Mutations in a minibinder against a gp53-like domain

The target is a gp53-like domain-containing protein from Enterobacteriaceae, and the sequence shown may be one domain of it.

Target sequence: MSGNKNLILQWGQGAVNTAGSGEVYTSSFPVAYPTVFAQVYVTHNNPEDAGVGFGSAAPATLSTFTTRTVKLSQAGAVLNALNANVSFRFIAIGY

Starting binder, 65 residues: SLREIEKPIAEVVEEGGPDANLSLKKRDKNGKVVIKYLPDIESLEELLEEIRKFGDEDIAFIIQQ

Modelled complex:
Amino acid sequence: MSGNKNLILQWGQGAVNTAGSGEVYTSSFPVAYPTVFAQVYVTHNNPEDAGVGFGSAAPATLSTFTTRTVKLSQAGAVLNALNANVSFRFIAIGY
Amino acid sequence: SLREIEKPIAEVVEEGGPDANLSLKKRDKNGKVVIKYLPDIESLEELLEEIRKFGDEDIAFIIQQ
Repeated sequence: MSGNKNLILQWGQGAVNTAGSGEVYTSSFPVAYPTVFAQVYVTHNNPEDAGVGFGSAAPATLSTFTTRTVKLSQAGAVLNALNANVSFRFIAIGY
Repeated sequence: SLREIEKPIAEVVEEGGPDANLSLKKRDKNGKVVIKYLPDIESLEELLEEIRKFGDEDIAFIIQQ
């Protein structure tokens, strides 16, 4: 393996997440990072939804990441967690 | 080190050659791996058009030297 270096950007929706609020969900990349999975960012994938998806994402392996998400809606001054599927999109970078 | 493809589904034909510095990879809706090498990209506009044409599945964009 001669000194070549990669930069790999990946994005999409991942697997469809049917887990409810607070559940951990695992998604796969199209390509495993050969060396470093540097960062992943997720956002809510459905602008038509009454709630807003919010969550964290973390590396799991060189080819997968996990999310823990919640869907929130607002009724006046109160935020409520919806017990509903959370759909997200991701962008990731690594080498 | 070589990275093996772990999905069980049938392989797809590569376009272009593996010597290209830029490539796109996805798993299509049938589970097939699709790789398109981009040896002749000379502008951002050309790259963005290739990305648009590649589809709406999850996409890896690979830059290598």

The site centres on the target strand from Asn6 to Gln13. It also takes in the target's strand residues Arg89, Phe90, Ile91 and Ile93 and loop residues Lys5, Phe29, Pro30 and Val31. All structures here are computed models, and all binding outcomes are predictions drawn from them, not measurements.

Each trial mutates the template, meaning the best binder so far. The first template is the starting binder, which cannot be placed on the target with confidence.

Is predicted binding tighter or looser after Gln64Asp? Looser. The mutation puts a shorter, negatively charged side chain on the binder's third strand. Neither version docks reliably, so there are no contacts to explain the difference, and Gln64 stays.

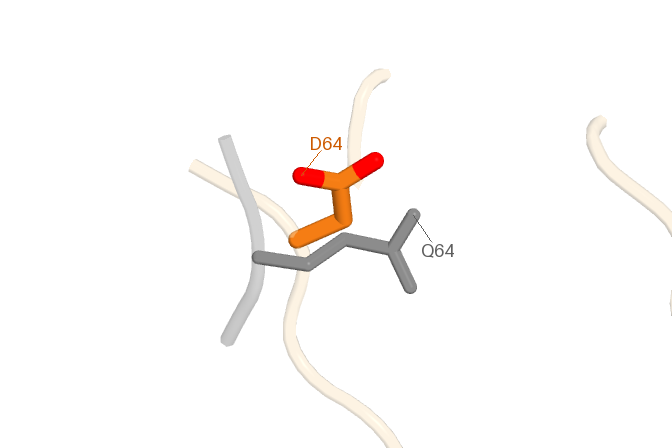
Gln64Asp, with the old side chain gray and the new one orange; target residues, blue in close-ups, are too distant to be drawn here. Here and below, any dashes link polar atoms that lie close in one sampled model; some don't hold up in repeat predictions, and the text doesn't count them.

Would Phe61Ile change how the binder holds the target? Yes, it is predicted to bind more strongly. The third strand now has a defined position, with Ile61 forming a backbone hydrogen bond to target Leu9 and resting against target Leu9 and Trp11. Isoleucine may fit where a phenyl ring is too bulky. This variant becomes the template.

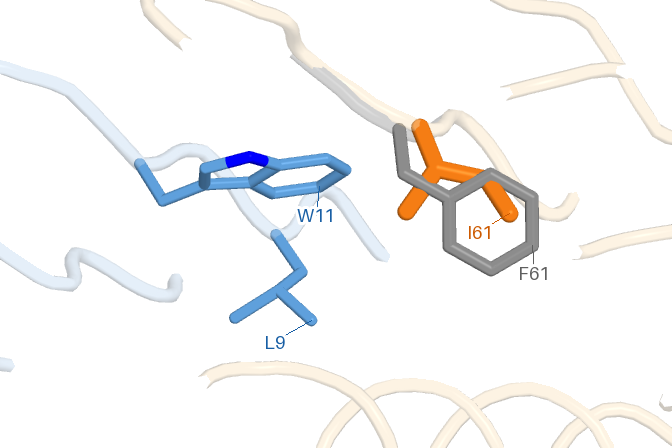
Phe61Ile with target Leu9 and Trp11.

Are Glu57Asp and Ala60Ile likely to harm binding? Yes, severe harm is predicted, and both are dropped. In the template, loop residue Glu57 only grazes the target, while Ala60 on the third strand fits against target Gln10 and Val31. The variant has no dependable placement. Crowding by the larger isoleucine is plausible, though the two mutations cannot be separated.

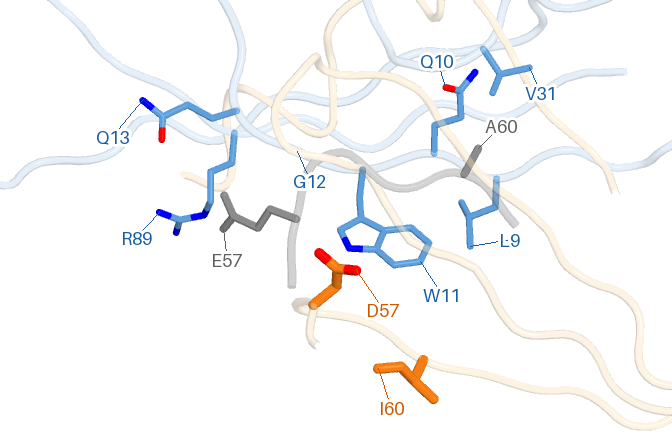
Ala60Ile and Glu57Asp with target Leu9 to Gln13, Val31 and Arg89.

Does Ile63Val tighten or loosen the modelled binding? It tightens it, and Val63 is kept. This third-strand position retains its backbone hydrogen bond to target Leu7 but gives up its packing there. Meanwhile, Pro8 and Ile9 in the binder's first helix gain contact with target Leu9, so the smaller side chain may let that helix settle closer.

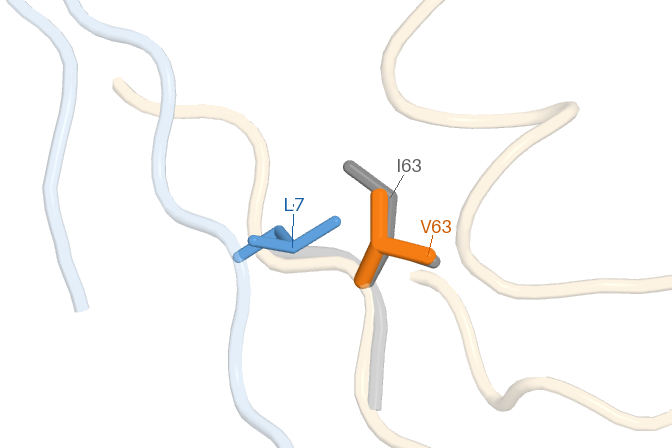
Ile63Val with target Leu7.

Would a binder with Ser1Thr and Ala60Leu bind any differently from the template? Yes, far more weakly by prediction, so neither is kept. Ser1 merely brushes target Arg89, whereas Ala60 lies against target Gln10 and Val31. No convincing complex forms with the variant, again suggesting little room at position 60.

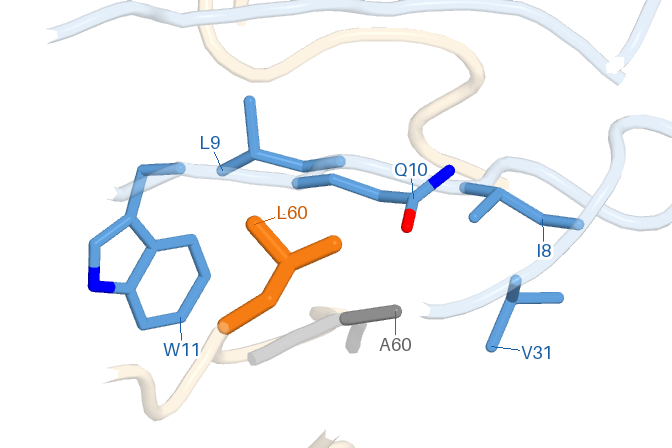
Ala60Leu with target Ile8 to Trp11 and Val31.

Is the combination of Glu57Asp, Ile61Phe and Gln64Ile likely to be harmful? Yes, predicted binding falls steeply, and the template stands. There, Glu57 contacts target Gly12, Ile61 contacts target Leu9 and Trp11, and Gln64 contacts target Asn6. The variant cannot be docked with confidence. The return of phenylalanine is a natural suspect given the second trial, but the other mutations may contribute.

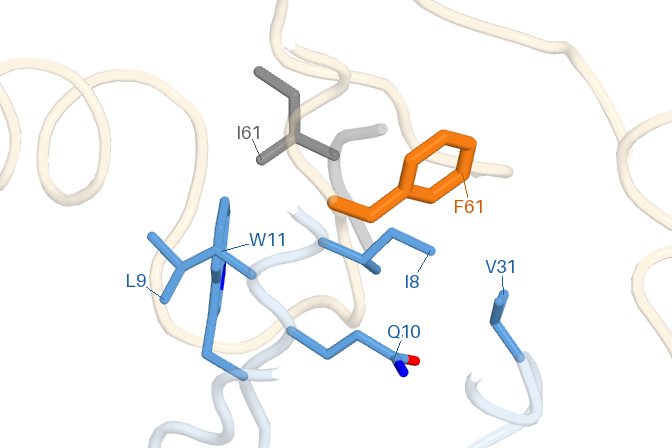
Ile61Phe with target Ile8 to Trp11 and Val31.

Should binding be tighter or looser after Arg27Ser? Much looser, the models predict. Arg27 reaches from the binder's first strand to hydrogen-bond with the backbone of target Pro30, and with serine the binder's position becomes uncertain. Serine is probably too short to span that gap. Arg27 stays.

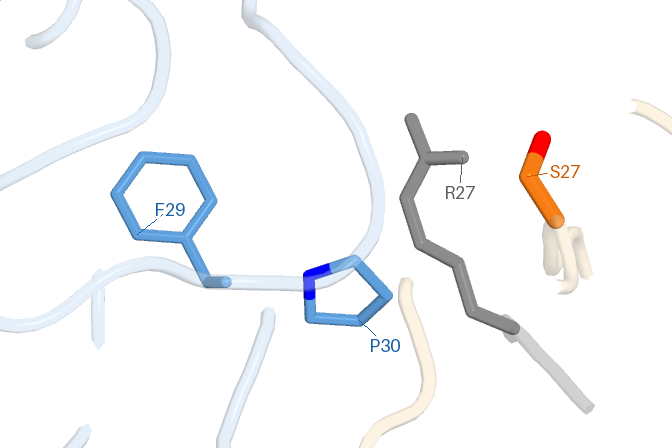
Arg27Ser with target Phe29 and Pro30.

Would Glu4Thr and Ile9Val make any difference to binding? Yes, it is predicted to be far weaker, and both are discarded. In the template's first helix, Glu4 forms a salt bridge with target Arg89, and Ile9 presses on target Leu9 and Trp11. The variant lacks a reliable binding mode, which could reflect lost charge, reduced hydrophobic reach or a less stable helix.

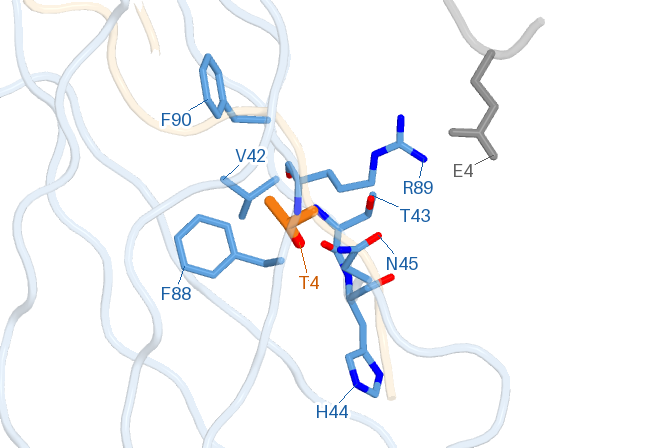
Glu4Thr with target Val42 to Asn45 and Phe88 to Phe90.

Is Ile59Ala likely to harm binding? No, it is predicted to be about neutral, and the template keeps Ile59. Either residue at this third-strand position packs against target Trp11 and bonds to its backbone, which may explain the tolerance. Elsewhere, binder Asp58 trades its backbone bond with target Trp11 for contact with target Gly12, and binder Ile5 loses contact with target Leu9.

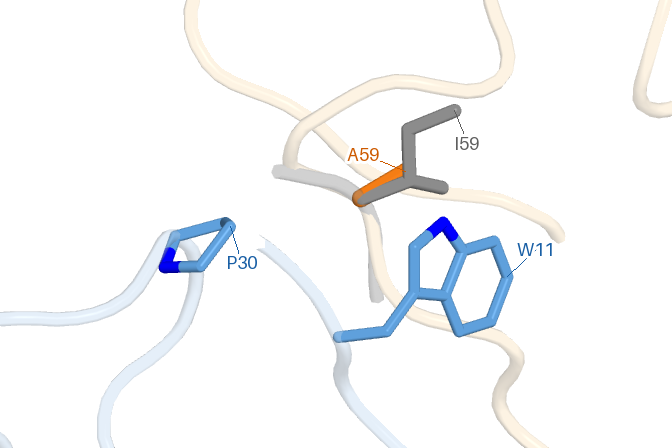
Ile59Ala with target Trp11 and Pro30.

Is computed binding tighter or looser after Gln64Tyr? Far looser, so Gln64 remains. The glutamine sits against target Asn6, whereas the tyrosine variant finds no settled place on the target. A rigid aromatic ring may fit poorly at this end of the paired strands.

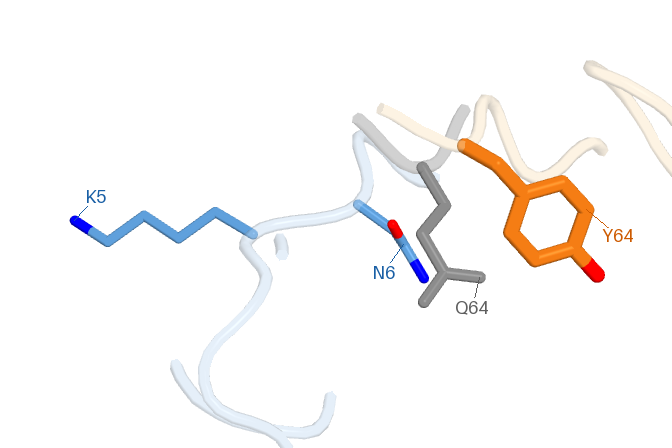
Gln64Tyr with target Lys5 and Asn6.

Would Glu15Ala and Asp58Asn alter binding? Yes, it is predicted to be stronger, and both enter the template. In the first helix, Glu15 leans on target Leu7, which Ala15 hardly reaches. In the third strand, Asn58 preserves the hydrogen bonds to the backbone of target Trp11 and Gln13 and adds packing on target Gly12. That closer fit or the removal of negative charge may help. The gain comes despite binder Glu4 losing its salt bridge to target Arg89.

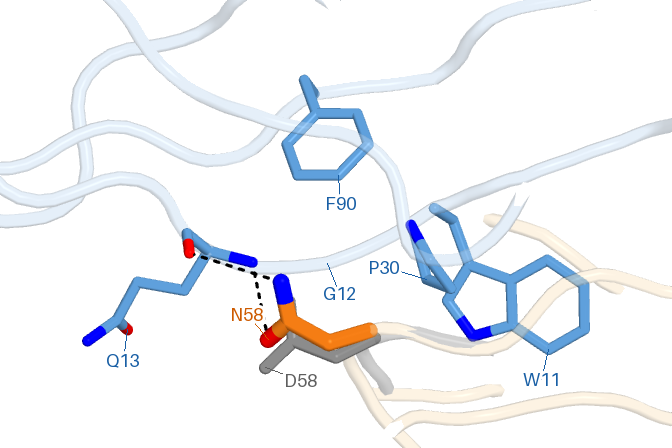
Asp58Asn with target Trp11, Gly12, Gln13, Pro30 and Phe90.

Are Ile5Leu, Pro8Val and Ile59Ala likely to hurt binding? Yes, they are predicted to weaken it, and none is kept. In the first helix, Leu5 still meets target Trp11 and Ile91 but loses target Leu9, which Val8 touches as proline does. Ala59 retains its contacts with target Trp11, yet binder Asn58 loses its backbone bond to that residue, echoing the earlier Ile59Ala trial. Either loss could contribute.

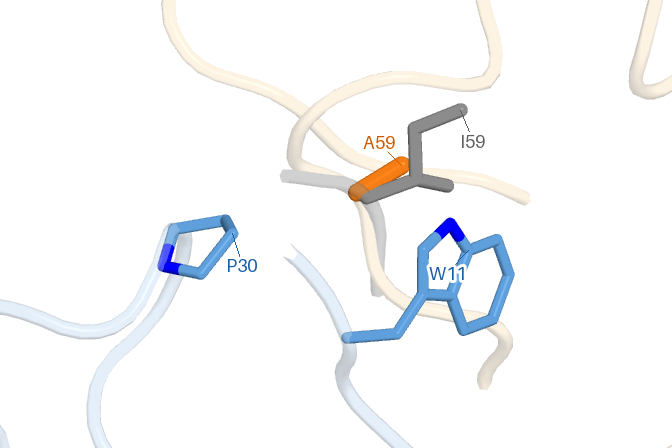
Ile59Ala with target Trp11 and Pro30.

Is tighter or looser binding expected after Ile51Leu and Asp56His? Much looser, and the template is unchanged. Ile51, in the binder's second helix, rests on target Trp11, which loop residue Asp56 only skims. The variant's placement is unreliable. Either the altered branching or the new histidine ring might disturb the fit around the tryptophan.

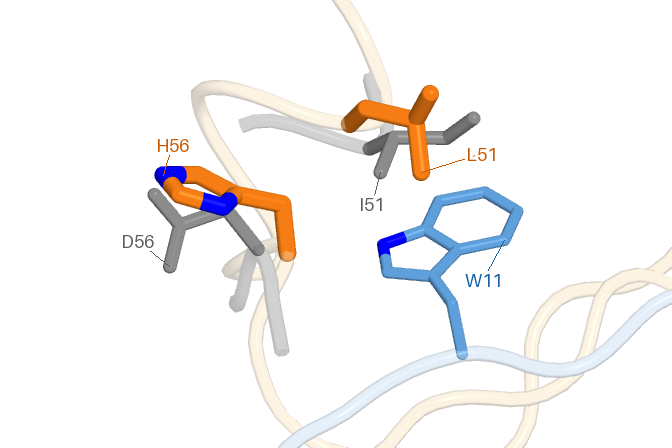
Ile51Leu and Asp56His with target Trp11.

Would Ser1Glu, Val12Tyr and Lys26Met change the binder's hold? Yes, the modelled binding is far weaker, and all are dropped. In the template, Ser1 makes no consistent contact and Lys26, on the first strand, scarcely reaches target Pro30, while Val12 in the first helix lies against target Leu9. The variant does not dock convincingly. Tyrosine's bulk is a plausible cause, though it is not tested alone.

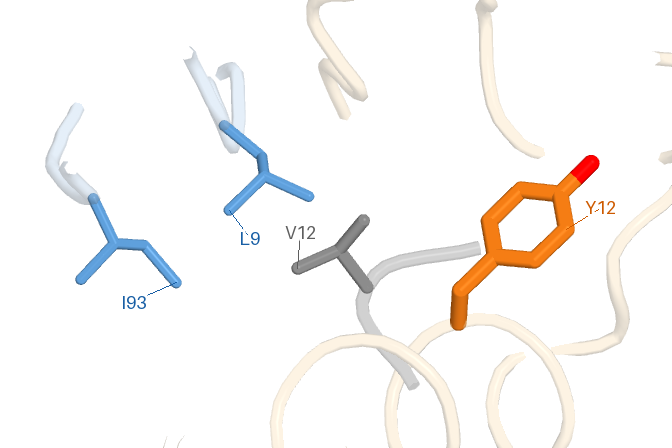
Val12Tyr with target Leu9 and Ile93.

Are Lys25Ala, Asp56Glu and Ile61Leu likely to be harmful? No, they are predicted to be beneficial, and all join the template. On the first strand, the packing of Lys25 against target Val31 dwindles to a light touch with alanine. Glu56 gains a hydrogen bond from its own backbone to target Trp11. Leu61 keeps the backbone bond to target Leu9 but packs only against target Trp11. The new bond may outweigh the lost packing, but no single mutation can be credited.

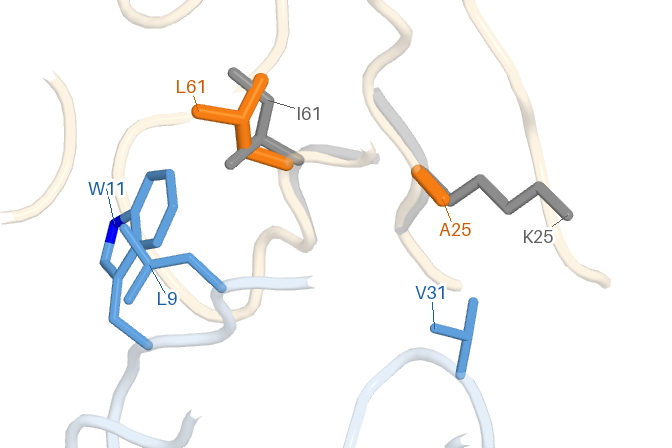
Ile61Leu and Lys25Ala with target Leu9, Trp11 and Val31.

Does Ala15Trp make predicted binding tighter or looser? Far looser, so Ala15 stays. Alanine just grazes target Leu7, and with tryptophan the complex is no longer well defined. Since flexible glutamate also fits here, the broad, rigid ring may be the problem.

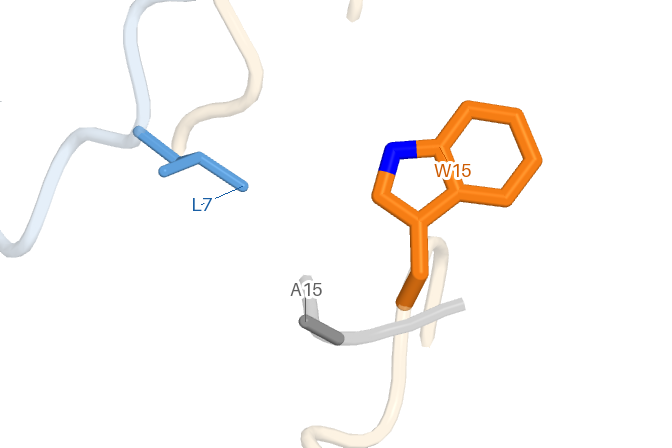
Ala15Trp with target Leu7.

Would Ala60Phe leave binding any different? Yes, it is predicted to be much weaker, and Ala60 remains. Alanine tucks against target Gln10, while the phenylalanine variant cannot be positioned reliably. This single mutation supports the idea that crowding also hurts the variants with isoleucine and leucine here.

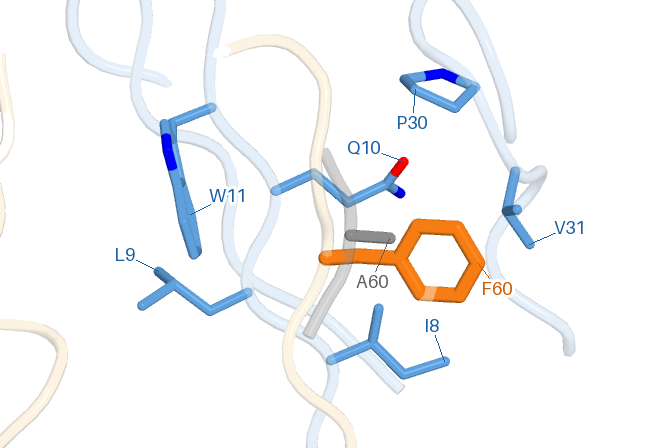
Ala60Phe with target Ile8 to Trp11, Pro30 and Val31.

Are Ile5Tyr and Ile51Val likely to impair binding? No, an improvement is predicted, and the pair is carried forward. Tyr5 keeps contact with target Trp11 and Ile91 while giving up target Leu9, and Val51 still rests on target Trp11. An aromatic ring and a smaller valine may fit better together around the tryptophan, but the contacts alone do not explain the gain.

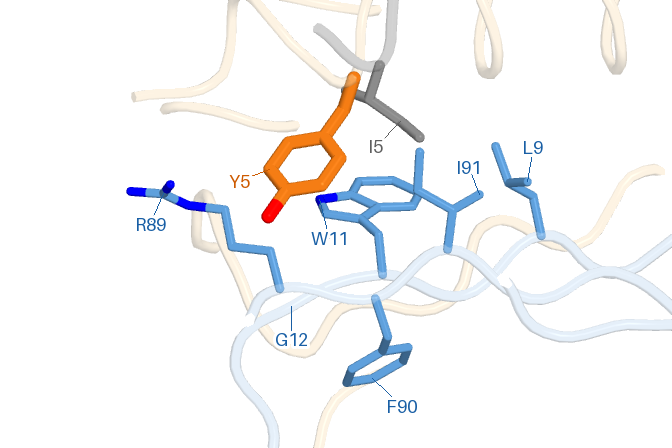
Ile5Tyr with target Leu9, Trp11, Gly12 and Arg89 to Ile91.

Is modelled binding tighter or looser after Tyr5Ala, Pro8Val and Leu61Ile? Much looser, and none is adopted. In the template, Tyr5 covers target Trp11 and Ile91, Pro8 meets target Leu9 and Ile91, and Leu61 lies on target Trp11. The variant has no trustworthy placement. Val8 and Ile61 each appear in earlier docked variants, so losing the tyrosine ring is the leading suspect, though unproven.

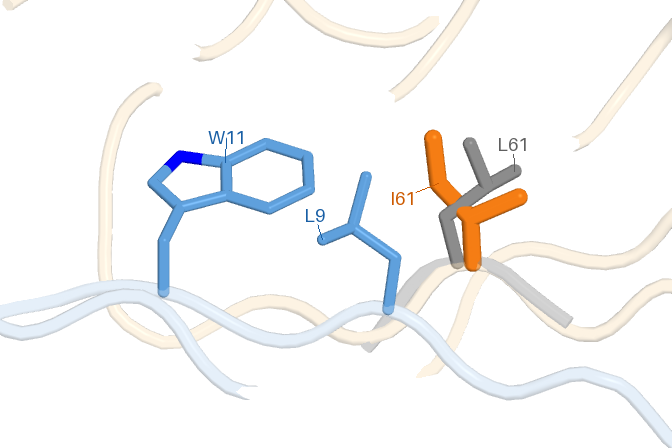
Leu61Ile with target Leu9 and Trp11.

The best design overall is the template formed by Ile5Tyr and Ile51Val, which is predicted to bind far better than the starting binder. Relative to the start, it also carries Glu15Ala, Lys25Ala, Asp56Glu, Asp58Asn, Phe61Leu and Ile63Val.

Final binder: SLREYEKPIAEVVEAGGPDANLSLAKRDKNGKVVIKYLPDIESLEELLEEVRKFGEENIALIVQQ

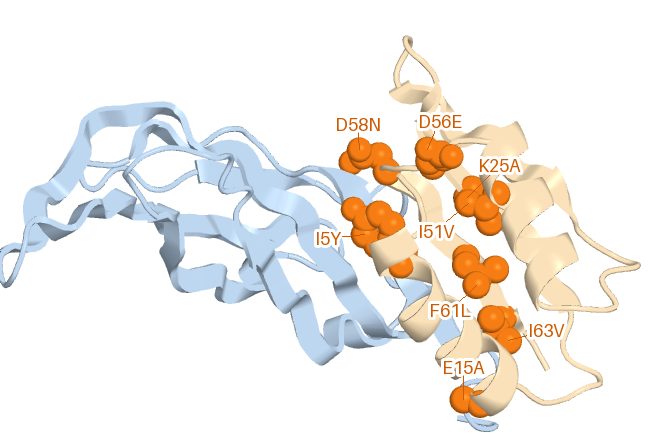
The final complex, with the target pale blue, the binder pale orange and the side chains that differ from the start as orange spheres.

Against this target, the predictions favor a binder strand that pairs with the target's backbone. Binder Asn58 and Ile59 bond to target Trp11, Leu61 to target Leu9, Val63 to target Leu7 and Gln65 to target Lys5. Along this strand, the preferred side chains are a small alanine at 60, leucine or isoleucine at 61, valine at 63 and glutamine at 64.

They also favor hydrophobic cover for target Leu7, Leu9, Trp11 and Ile91, supplied by the binder's aromatic Tyr5 and aliphatic Pro8, Ile9, Val12 and Val51. Polar contacts border that patch, with binder Arg27 reaching the backbone of target Pro30, Glu57 bonding to target Gln13 and Glu4 pairing with target Arg89, although one improved variant lacks that salt bridge. The predictions argue against bulky side chains at binder position 60, phenylalanine at 61, aspartate or tyrosine at 64, tryptophan at 15 and a short side chain at 27, and less certainly against tyrosine at 12 and alanine at 5.